The target is the molybdopterin synthase sulfur carrier subunit from Gammaproteobacteria: MVEVLFFARIREQLGVDRLSLALPSAPINLQQFKQYLIENNDPSWAEVLLADNVVKAVNQEVVDDNHCLSEGDEIAFFPPVTGG

The starting design is an antibody Fv, each chain numbered sequentially: VH: EVQLLESGGGLVQPGGSLRLSCAASGFTIGFYYLSWVRQAPGKGLEWVSSIENLTDDIYYADSVKGRFTISRDNSKNTLYLQMNSLRAEDTAVYYCARLAGPLVDDDGDNNVWGQGTTVTVSS VL: QAVLTQPASLSASPGASASLTCTLRSGISVGKKSIYWYQQKPGSPPQYLLRYYSDSKKQQGSGVPSRFSGSKDASANAGILLISGLQSEDEADYYCMINHGFDQVFGGGTKLTVL

Predicted starting complex, target first:
């Protein structure tokens, strides 16, 4: 099982803050996983999850779409942030 | 030099309210993940609430949802915890802390705890 | 079932080593979590000791002696705080913490006695 967390406007746009699901395949990277989420929820998720400005983290490390996922991962989607 | 200082604790009756303050010095609170953590007499640490600096999202432990409200005032560099509908089980020392958040791992050198303020809920 | 479980107490002799465990609930993999460790002495707030995710992703708190170290036991699904060369000042309560979903979760704490 992986946990998927949605933050801020991503949560609001999708109407859900978290999901718990099995990975559909192995190996699978984050780009393929985003596509799976879109196909198994609602087509409107595409404009949210595939936007260029969405930040992704796996186990509290910011990653790119080529990052491979494994069972037990915690995957976060959040908007670009400004910090100090 | 980097410090957190809690205030506003005291004795209150069940059903009452208190507002805790946490004044930060040596850093800007709006740039850090900030938490309230409490410790009942003779017990362990219990997370209460946090405010996420990256997203401004707010989180609460189930035991306090609907009764407590975390907020911050960047102009005063101060974090707050408004506590309503207080119960005997809310009796604890309340710590303000700068902890690692759920989005990305923080540099552990920035983990900072205040000295705590005591809240006693008793008839 | 508690998210994090720590033994309530542990005793060890001066100069020996103590191994403090923080066991994660079934369904949460220790290999996917940064484990944060804190020391608390009576009448004082907790103090940060270290964070451990892996040997390449770890961090020692400022001023924390190198005799404190973190590791994991994957077969036990547990984080471990190792204290070597025990000194009397190491007598304290020790807490582990993880971020899990939107929550920060502390273990129940271990009281370490140095005899």

All structures and binding effects described here are computed estimates, which only experiments could confirm.

The first candidate carries L:K57->L in CDR-L2 (H: and L: mark the binder's heavy and light chains, and target residues have no prefix). The original lysine forms a salt bridge with E61. The candidate underperforms the starting design in silico by a wide margin, so the start remains the current lead. No reliable pose emerges, but leucine cannot pair with a carboxylate, which suggests that the charge matters.

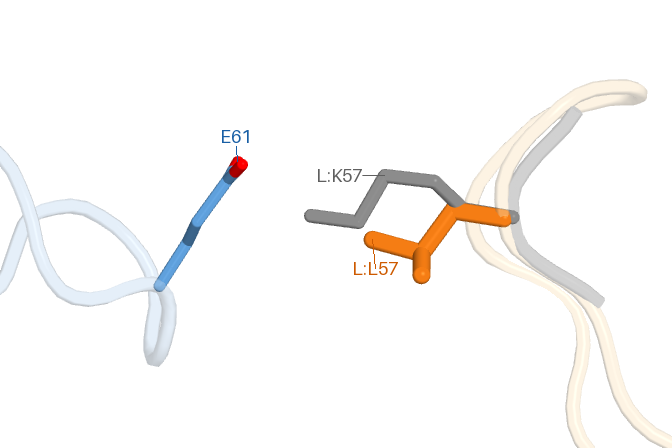
L:K57->L near E61, overlaid on the earlier pose, with the old side chain gray, the new one orange and the target residue blue. Only one of the repeated predictions is pictured each time, with dashes for its possible hydrogen bonds; the discussion ignores those that don't recur across predictions.

The next candidate combines H:V104->G + L:F102->W. The CDR-H3 valine rests against Q60, and the CDR-L3 phenylalanine against L5, F7, D17 and R18. The pair greatly underperforms the current lead and is dropped. Its placement on the target is uncertain. Glycine may loosen the loop and tryptophan may be too bulky, but their effects cannot be separated.

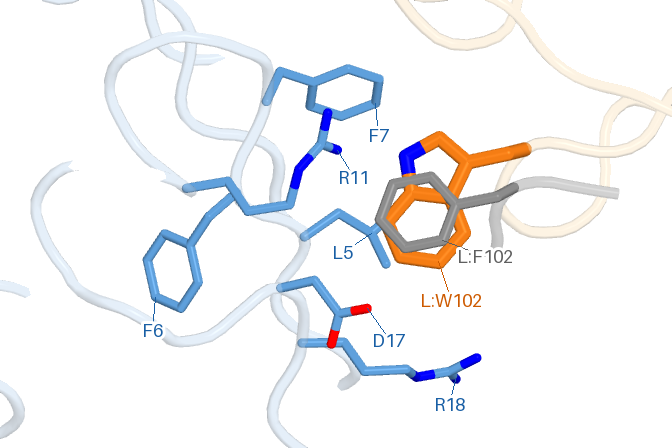
L:F102->W with L5, F7, D17 and R18.

L:G101->L adds a side chain in CDR-L3, where glycine offers only a backbone hydrogen bond to E74. This candidate outperforms the start in silico and becomes the current lead. Leucine keeps that bond and lies against E3, R18 and E74. Elsewhere, L:Y53 comes to touch N59, while L:F102 leaves R18. The gain probably comes from covering the aliphatic stems of these charged target residues.

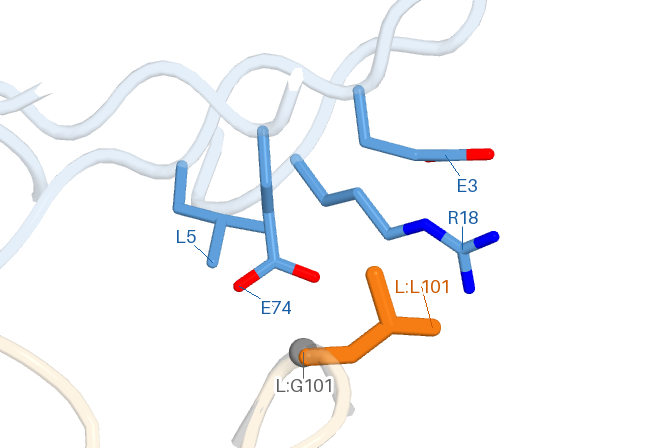
L:G101->L with E3, L5, R18 and E74.

On that background, L:Y53->K replaces the CDR-L2 tyrosine that leans on N59. It outperforms the current lead and is carried forward. The lysine hydrogen-bonds to the N59 backbone and forms a salt bridge with E61. Hydrogen bonds also appear from L:K32 to the E71 backbone and from L:H100 to E74. These polar gains apparently outweigh the loss of contact between L:L101 and R18, and the approach of H:D105 to the like-charged E61.

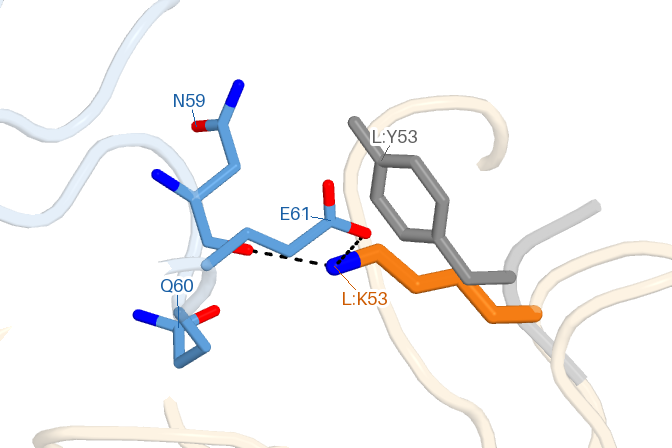
L:Y53->K with N59, Q60 and E61.

L:K32->A shortens a CDR-L1 lysine that contacts N59 and G72, hydrogen-bonds to S70 and the E71 backbone, and forms a salt bridge with D73. In silico, the candidate underperforms heavily and is set aside. Alanine only grazes N59, Q60 and G72. This acidic target loop seems to need an amino group on a chain long enough to reach it.

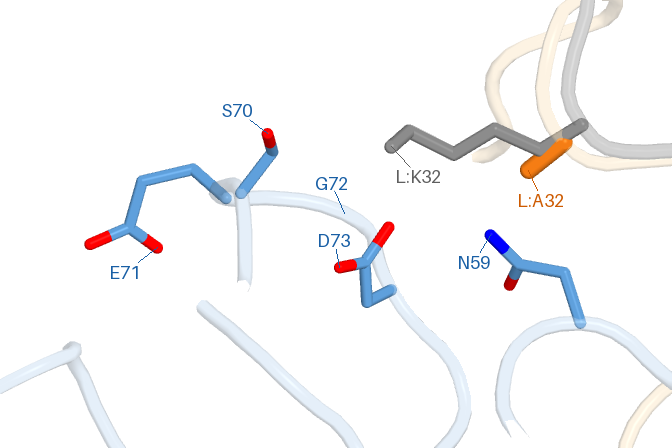
L:K32->A with N59 and the S70 to D73 loop.

In H:F31->D + H:T55->W, the CDR-H1 phenylalanine has no persistent target contact in the current lead, while the CDR-H2 threonine touches A8. The combination outperforms in silico, and both substitutions join the current lead. Tryptophan spreads across A8, F78, P79 and V81, whereas the aspartate finds no lasting partner. Burial of this hydrophobic patch is a plausible explanation, although neither substitution is tested alone.

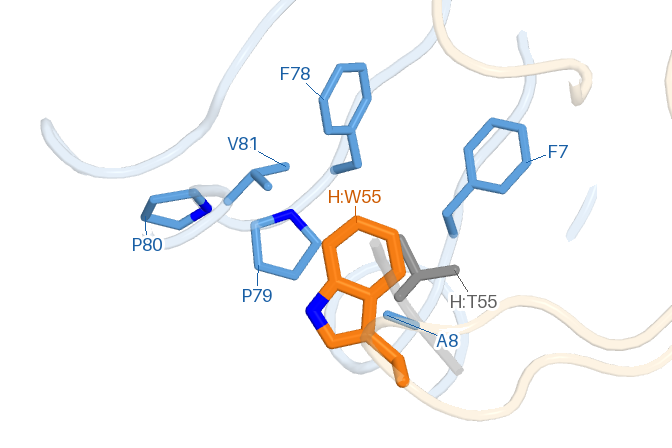
H:T55->W with A8, F78, P79 and V81.

H:W55->S + L:K53->H alters both the tryptophan on that patch and the lysine that engages N59 and E61. This candidate underperforms, leaving the current lead in place. Serine reaches only A8, and histidine has no stable hold on the target. New contacts of H:L54 with F78 and L:F102 with R18 apparently cannot make up for the smaller hydrophobic surface, the missing salt bridge, or both.

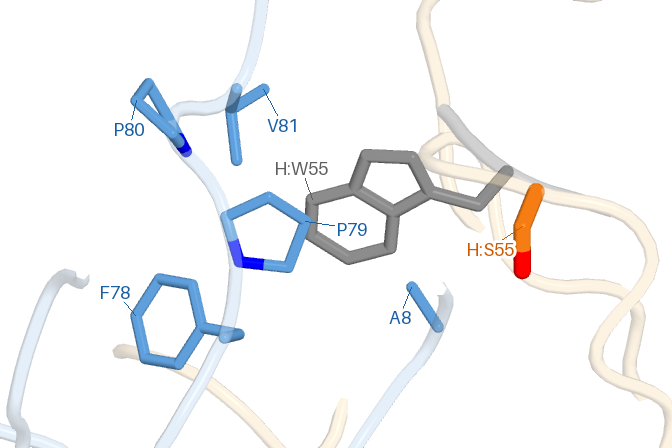
H:W55->S with A8, F78, P79 and V81.

H:D57->T changes a CDR-H2 aspartate that hydrogen-bonds to the A8 backbone and forms a salt bridge with the helical residue R11. The result underperforms in silico and is not kept. Threonine merely brushes A8 and R11, although L:F102 now touches R11. A neutral hydroxyl is probably a poor replacement for a carboxylate beside arginine.

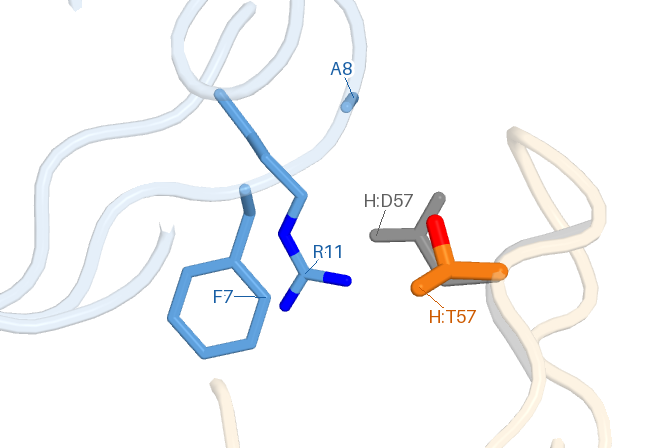
H:D57->T with F7, A8 and R11.

H:D57->T + H:L103->H repeats that substitution and also replaces the CDR-H3 leucine lying on F7 and F78. It too underperforms the current lead. Threonine touches R11 without the aspartate's polar bonds, and histidine still meets both rings. H:W55 trades F78 for R9, while H:V104 gains F78 and H:L54 gains T82. Since H:D57->T underperforms alone, the effect of the histidine is unclear.

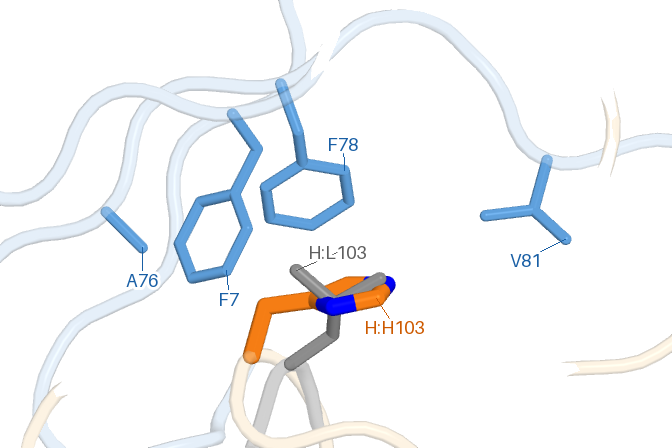
H:L103->H with F7, A76, F78 and V81.

H:P102->L replaces a CDR-H3 proline whose backbone hydrogen-bonds to Q60. The candidate performs about level with the current lead, which is retained. Leucine makes only glancing contact with Q60, and the hydrogen bond disappears, suggesting that this bond contributes little to predicted binding.

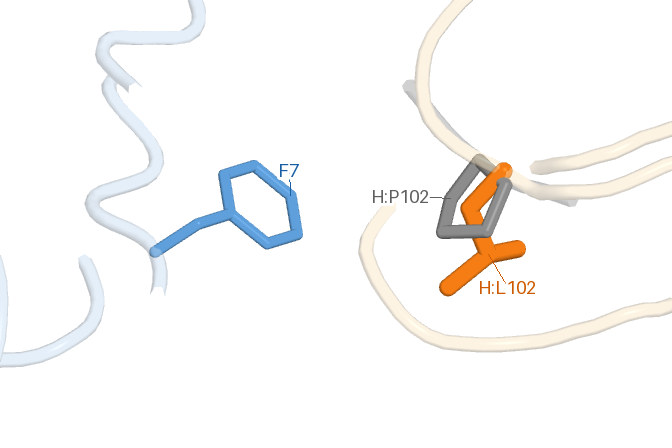
H:P102->L with F7.

L:K33->R + L:F102->L changes the CDR-L1 lysine paired with E74 and the phenylalanine covering L5, F7 and D17. Together they underperform sharply in silico and are discarded. Arginine preserves the salt bridge, while leucine keeps L5 and F7 but loses D17. An aromatic ring may fit this strand surface better, but the modest contact changes do not explain so large a drop, and either substitution could be responsible.

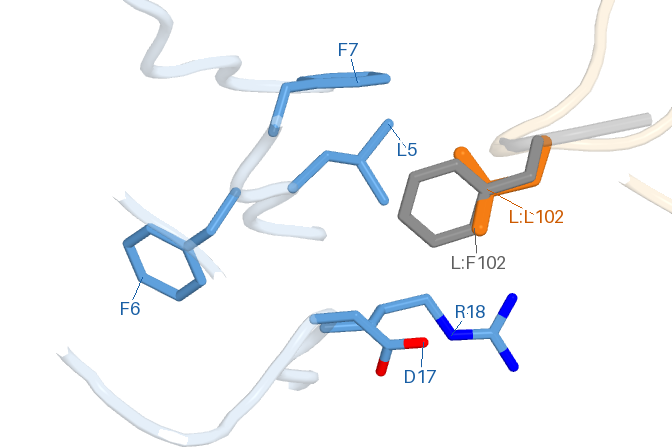
L:F102->L with L5, F7, D17 and R18.

In L:K53->V + L:L101->I, the outgoing lysine bonds to N59 and E61, and the outgoing leucine sits against E3 and E74. The candidate underperforms and is not adopted. Valine makes no sustained contact, and L:K57 no longer packs against E61. Isoleucine keeps the backbone bond to E74, with its side chain now on E3 and R18. Weaker engagement of E61 may account for the result, though a cost from isoleucine cannot be excluded.

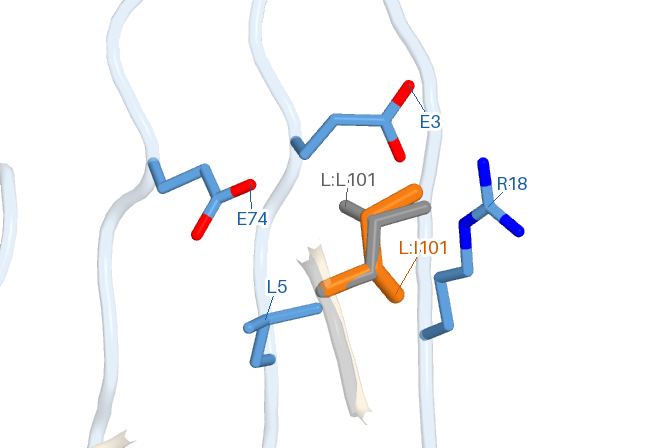
L:L101->I with E3, L5, R18 and E74.

H:D57->V returns to the aspartate that links the A8 backbone and R11. In silico it underperforms by a large margin, so aspartate stays. Valine retains only nonpolar contact with A8, while L:L101 picks up L5. Like threonine, valine lacks the charge, and it may fare worse because it brings no polar group at all to this site.

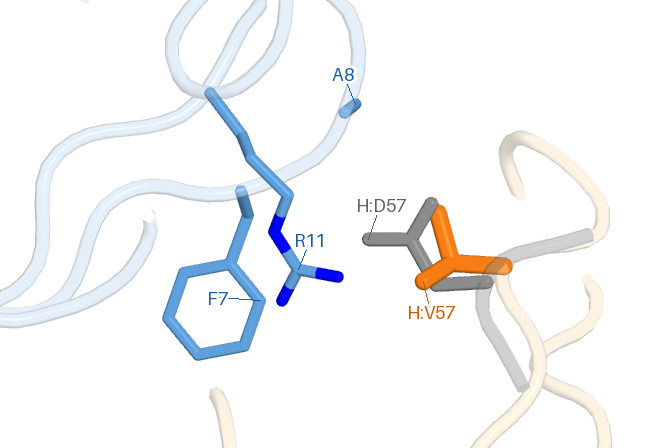
H:D57->V with F7, A8 and R11.

H:P102->Y + L:H100->Y exchanges the proline that bonds to Q60 through its backbone and the CDR-L3 histidine that hydrogen-bonds to E74. The outcome is essentially unchanged, and the current lead stands. H:Y102 contacts L5, F7, Q60, E74, A76 and F78 and hydrogen-bonds to E74, while L:Y100 disengages. H:W55 gains hydrogen bonds to the P79 and P80 backbones, but H:L103 swaps F7 for V62 and H:D105 loses its backbone bond to Q60. The gains and losses appear to cancel.

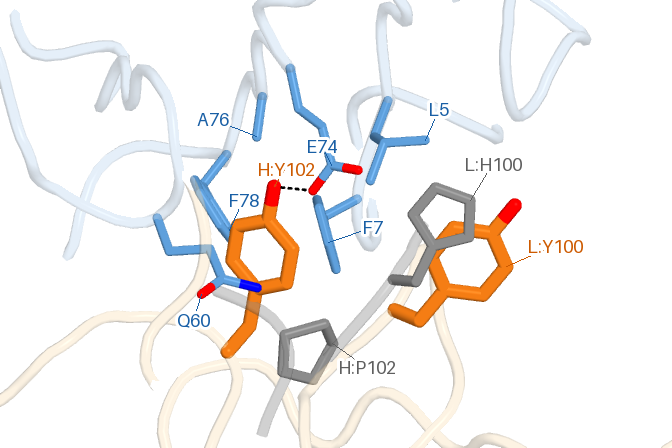
H:P102->Y + L:H100->Y with L5, F7, Q60, E74, A76 and F78.

L:K32->N + L:F102->E replaces the lysine held by the S70 to D73 loop and the phenylalanine over L5, F7 and D17. This pair strongly underperforms the current lead. Asparagine hydrogen-bonds to N59 and the G72 backbone but has no salt bridge to D73. Glutamate still touches F7, yet loses L5 and places its charge near D17. Both substitutions make the binder more negative beside acidic target residues, a likely source of the penalty.

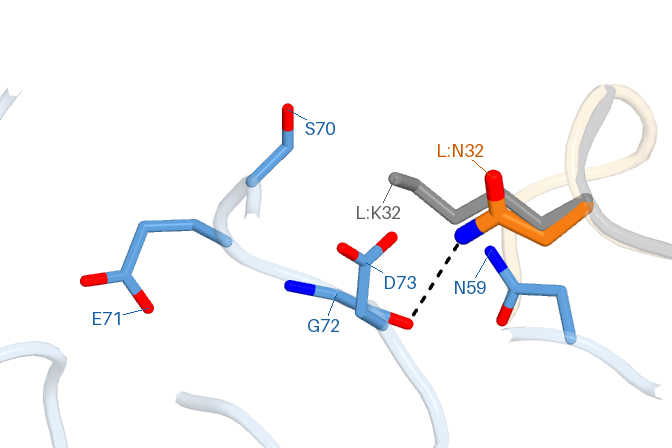
L:K32->N with N59 and the S70 to D73 loop.

H:D57->V + L:K32->H changes the salt-bridge partners of R11 and D73, respectively. The candidate underperforms severely in silico and is dropped. Valine touches only A8, while histidine sits against N59 and G72 and hydrogen-bonds to the G72 backbone. Neither charge pair survives, but H:D57->V alone already carries a large penalty, so the histidine's share is unknown.

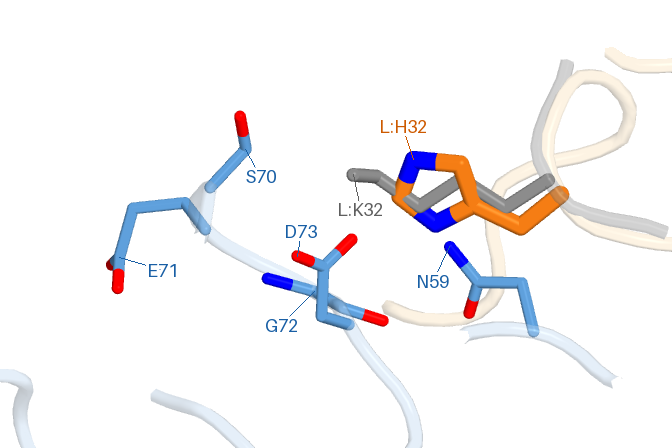
L:K32->H with N59 and the S70 to D73 loop.

L:L101->Y puts an aromatic ring where leucine contacts E3 and E74 and makes a backbone bond to E74. It greatly underperforms the current lead, and leucine is retained. The modelled complex is too uncertain to assign contacts. Given that leucine improves on glycine, the site may welcome a medium aliphatic side chain yet lack room for a rigid ring.

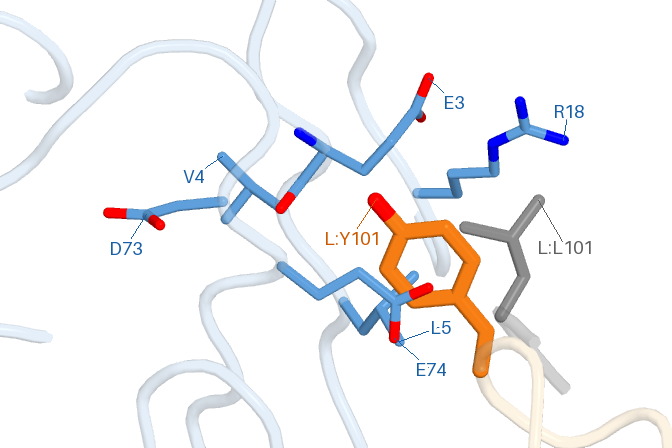
L:L101->Y overlaid on the earlier pose, with E3, L5, R18 and E74.

L:K32->R exchanges one basic residue for another at the position that bonds to S70, E71 and D73. The candidate underperforms in silico and is not kept. Arginine preserves the contacts with N59 and G72, the bond to the E71 backbone and the D73 salt bridge, but loses the hydrogen bond to S70. The penalty is smaller than for alanine, suggesting that charge supplies part of the benefit and lysine's particular geometry adds to it.

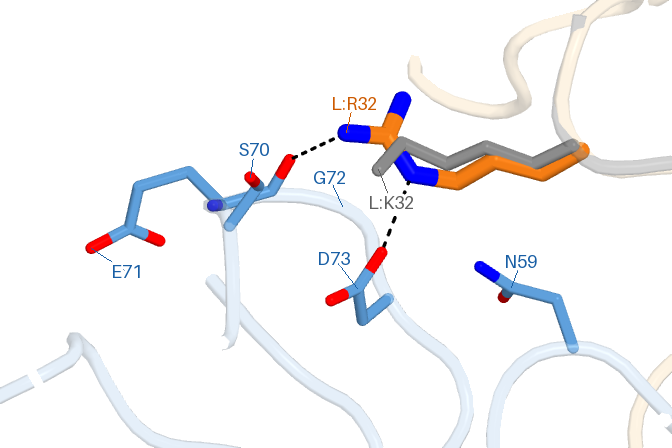
L:K32->R with N59 and the S70 to D73 loop.

The best design overall carries H:F31->D + H:T55->W + L:Y53->K + L:G101->L. It far outperforms the start in silico and has a confidently predicted interface.

Its sequence is: VH: EVQLLESGGGLVQPGGSLRLSCAASGFTIGDYYLSWVRQAPGKGLEWVSSIENLWDDIYYADSVKGRFTISRDNSKNTLYLQMNSLRAEDTAVYYCARLAGPLVDDDGDNNVWGQGTTVTVSS VL: QAVLTQPASLSASPGASASLTCTLRSGISVGKKSIYWYQQKPGSPPQYLLRYKSDSKKQQGSGVPSRFSGSKDASANAGILLISGLQSEDEADYYCMINHLFDQVFGGGTKLTVL

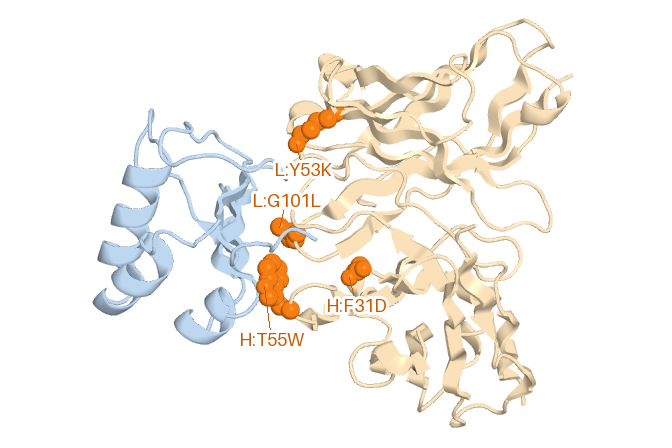
The final complex, with the target pale blue, the binder pale orange and the side chains that differ from the start as orange spheres.

Against this target, the predictions favor a positively charged light chain facing the acidic surface, with L:K32 at D73, L:K33 at E74, and L:K53 and L:K57 at E61. On the heavy chain they favor the opposite charge, H:D57, beside R11 and the A8 backbone. Hydrophobic side chains complete the modelled interface: H:W55 over A8, F78, P79 and V81, H:L103 on F7 and F78, L:F102 on L5 and F7, and a medium-sized L:L101 between E3 and E74. Of these hydrophobic positions only L:101 is varied alone, so the preferences at the others are less certain.

The predictions disfavor removing the charge at H:57, L:32 or L:57, and even arginine falls short of lysine at L:32. Tyrosine at L:101 is also disfavored, and every candidate that replaces L:F102 fares much worse, though always alongside another substitution. H:102 is more tolerant, but the larger side chains tried there bring no predicted gain.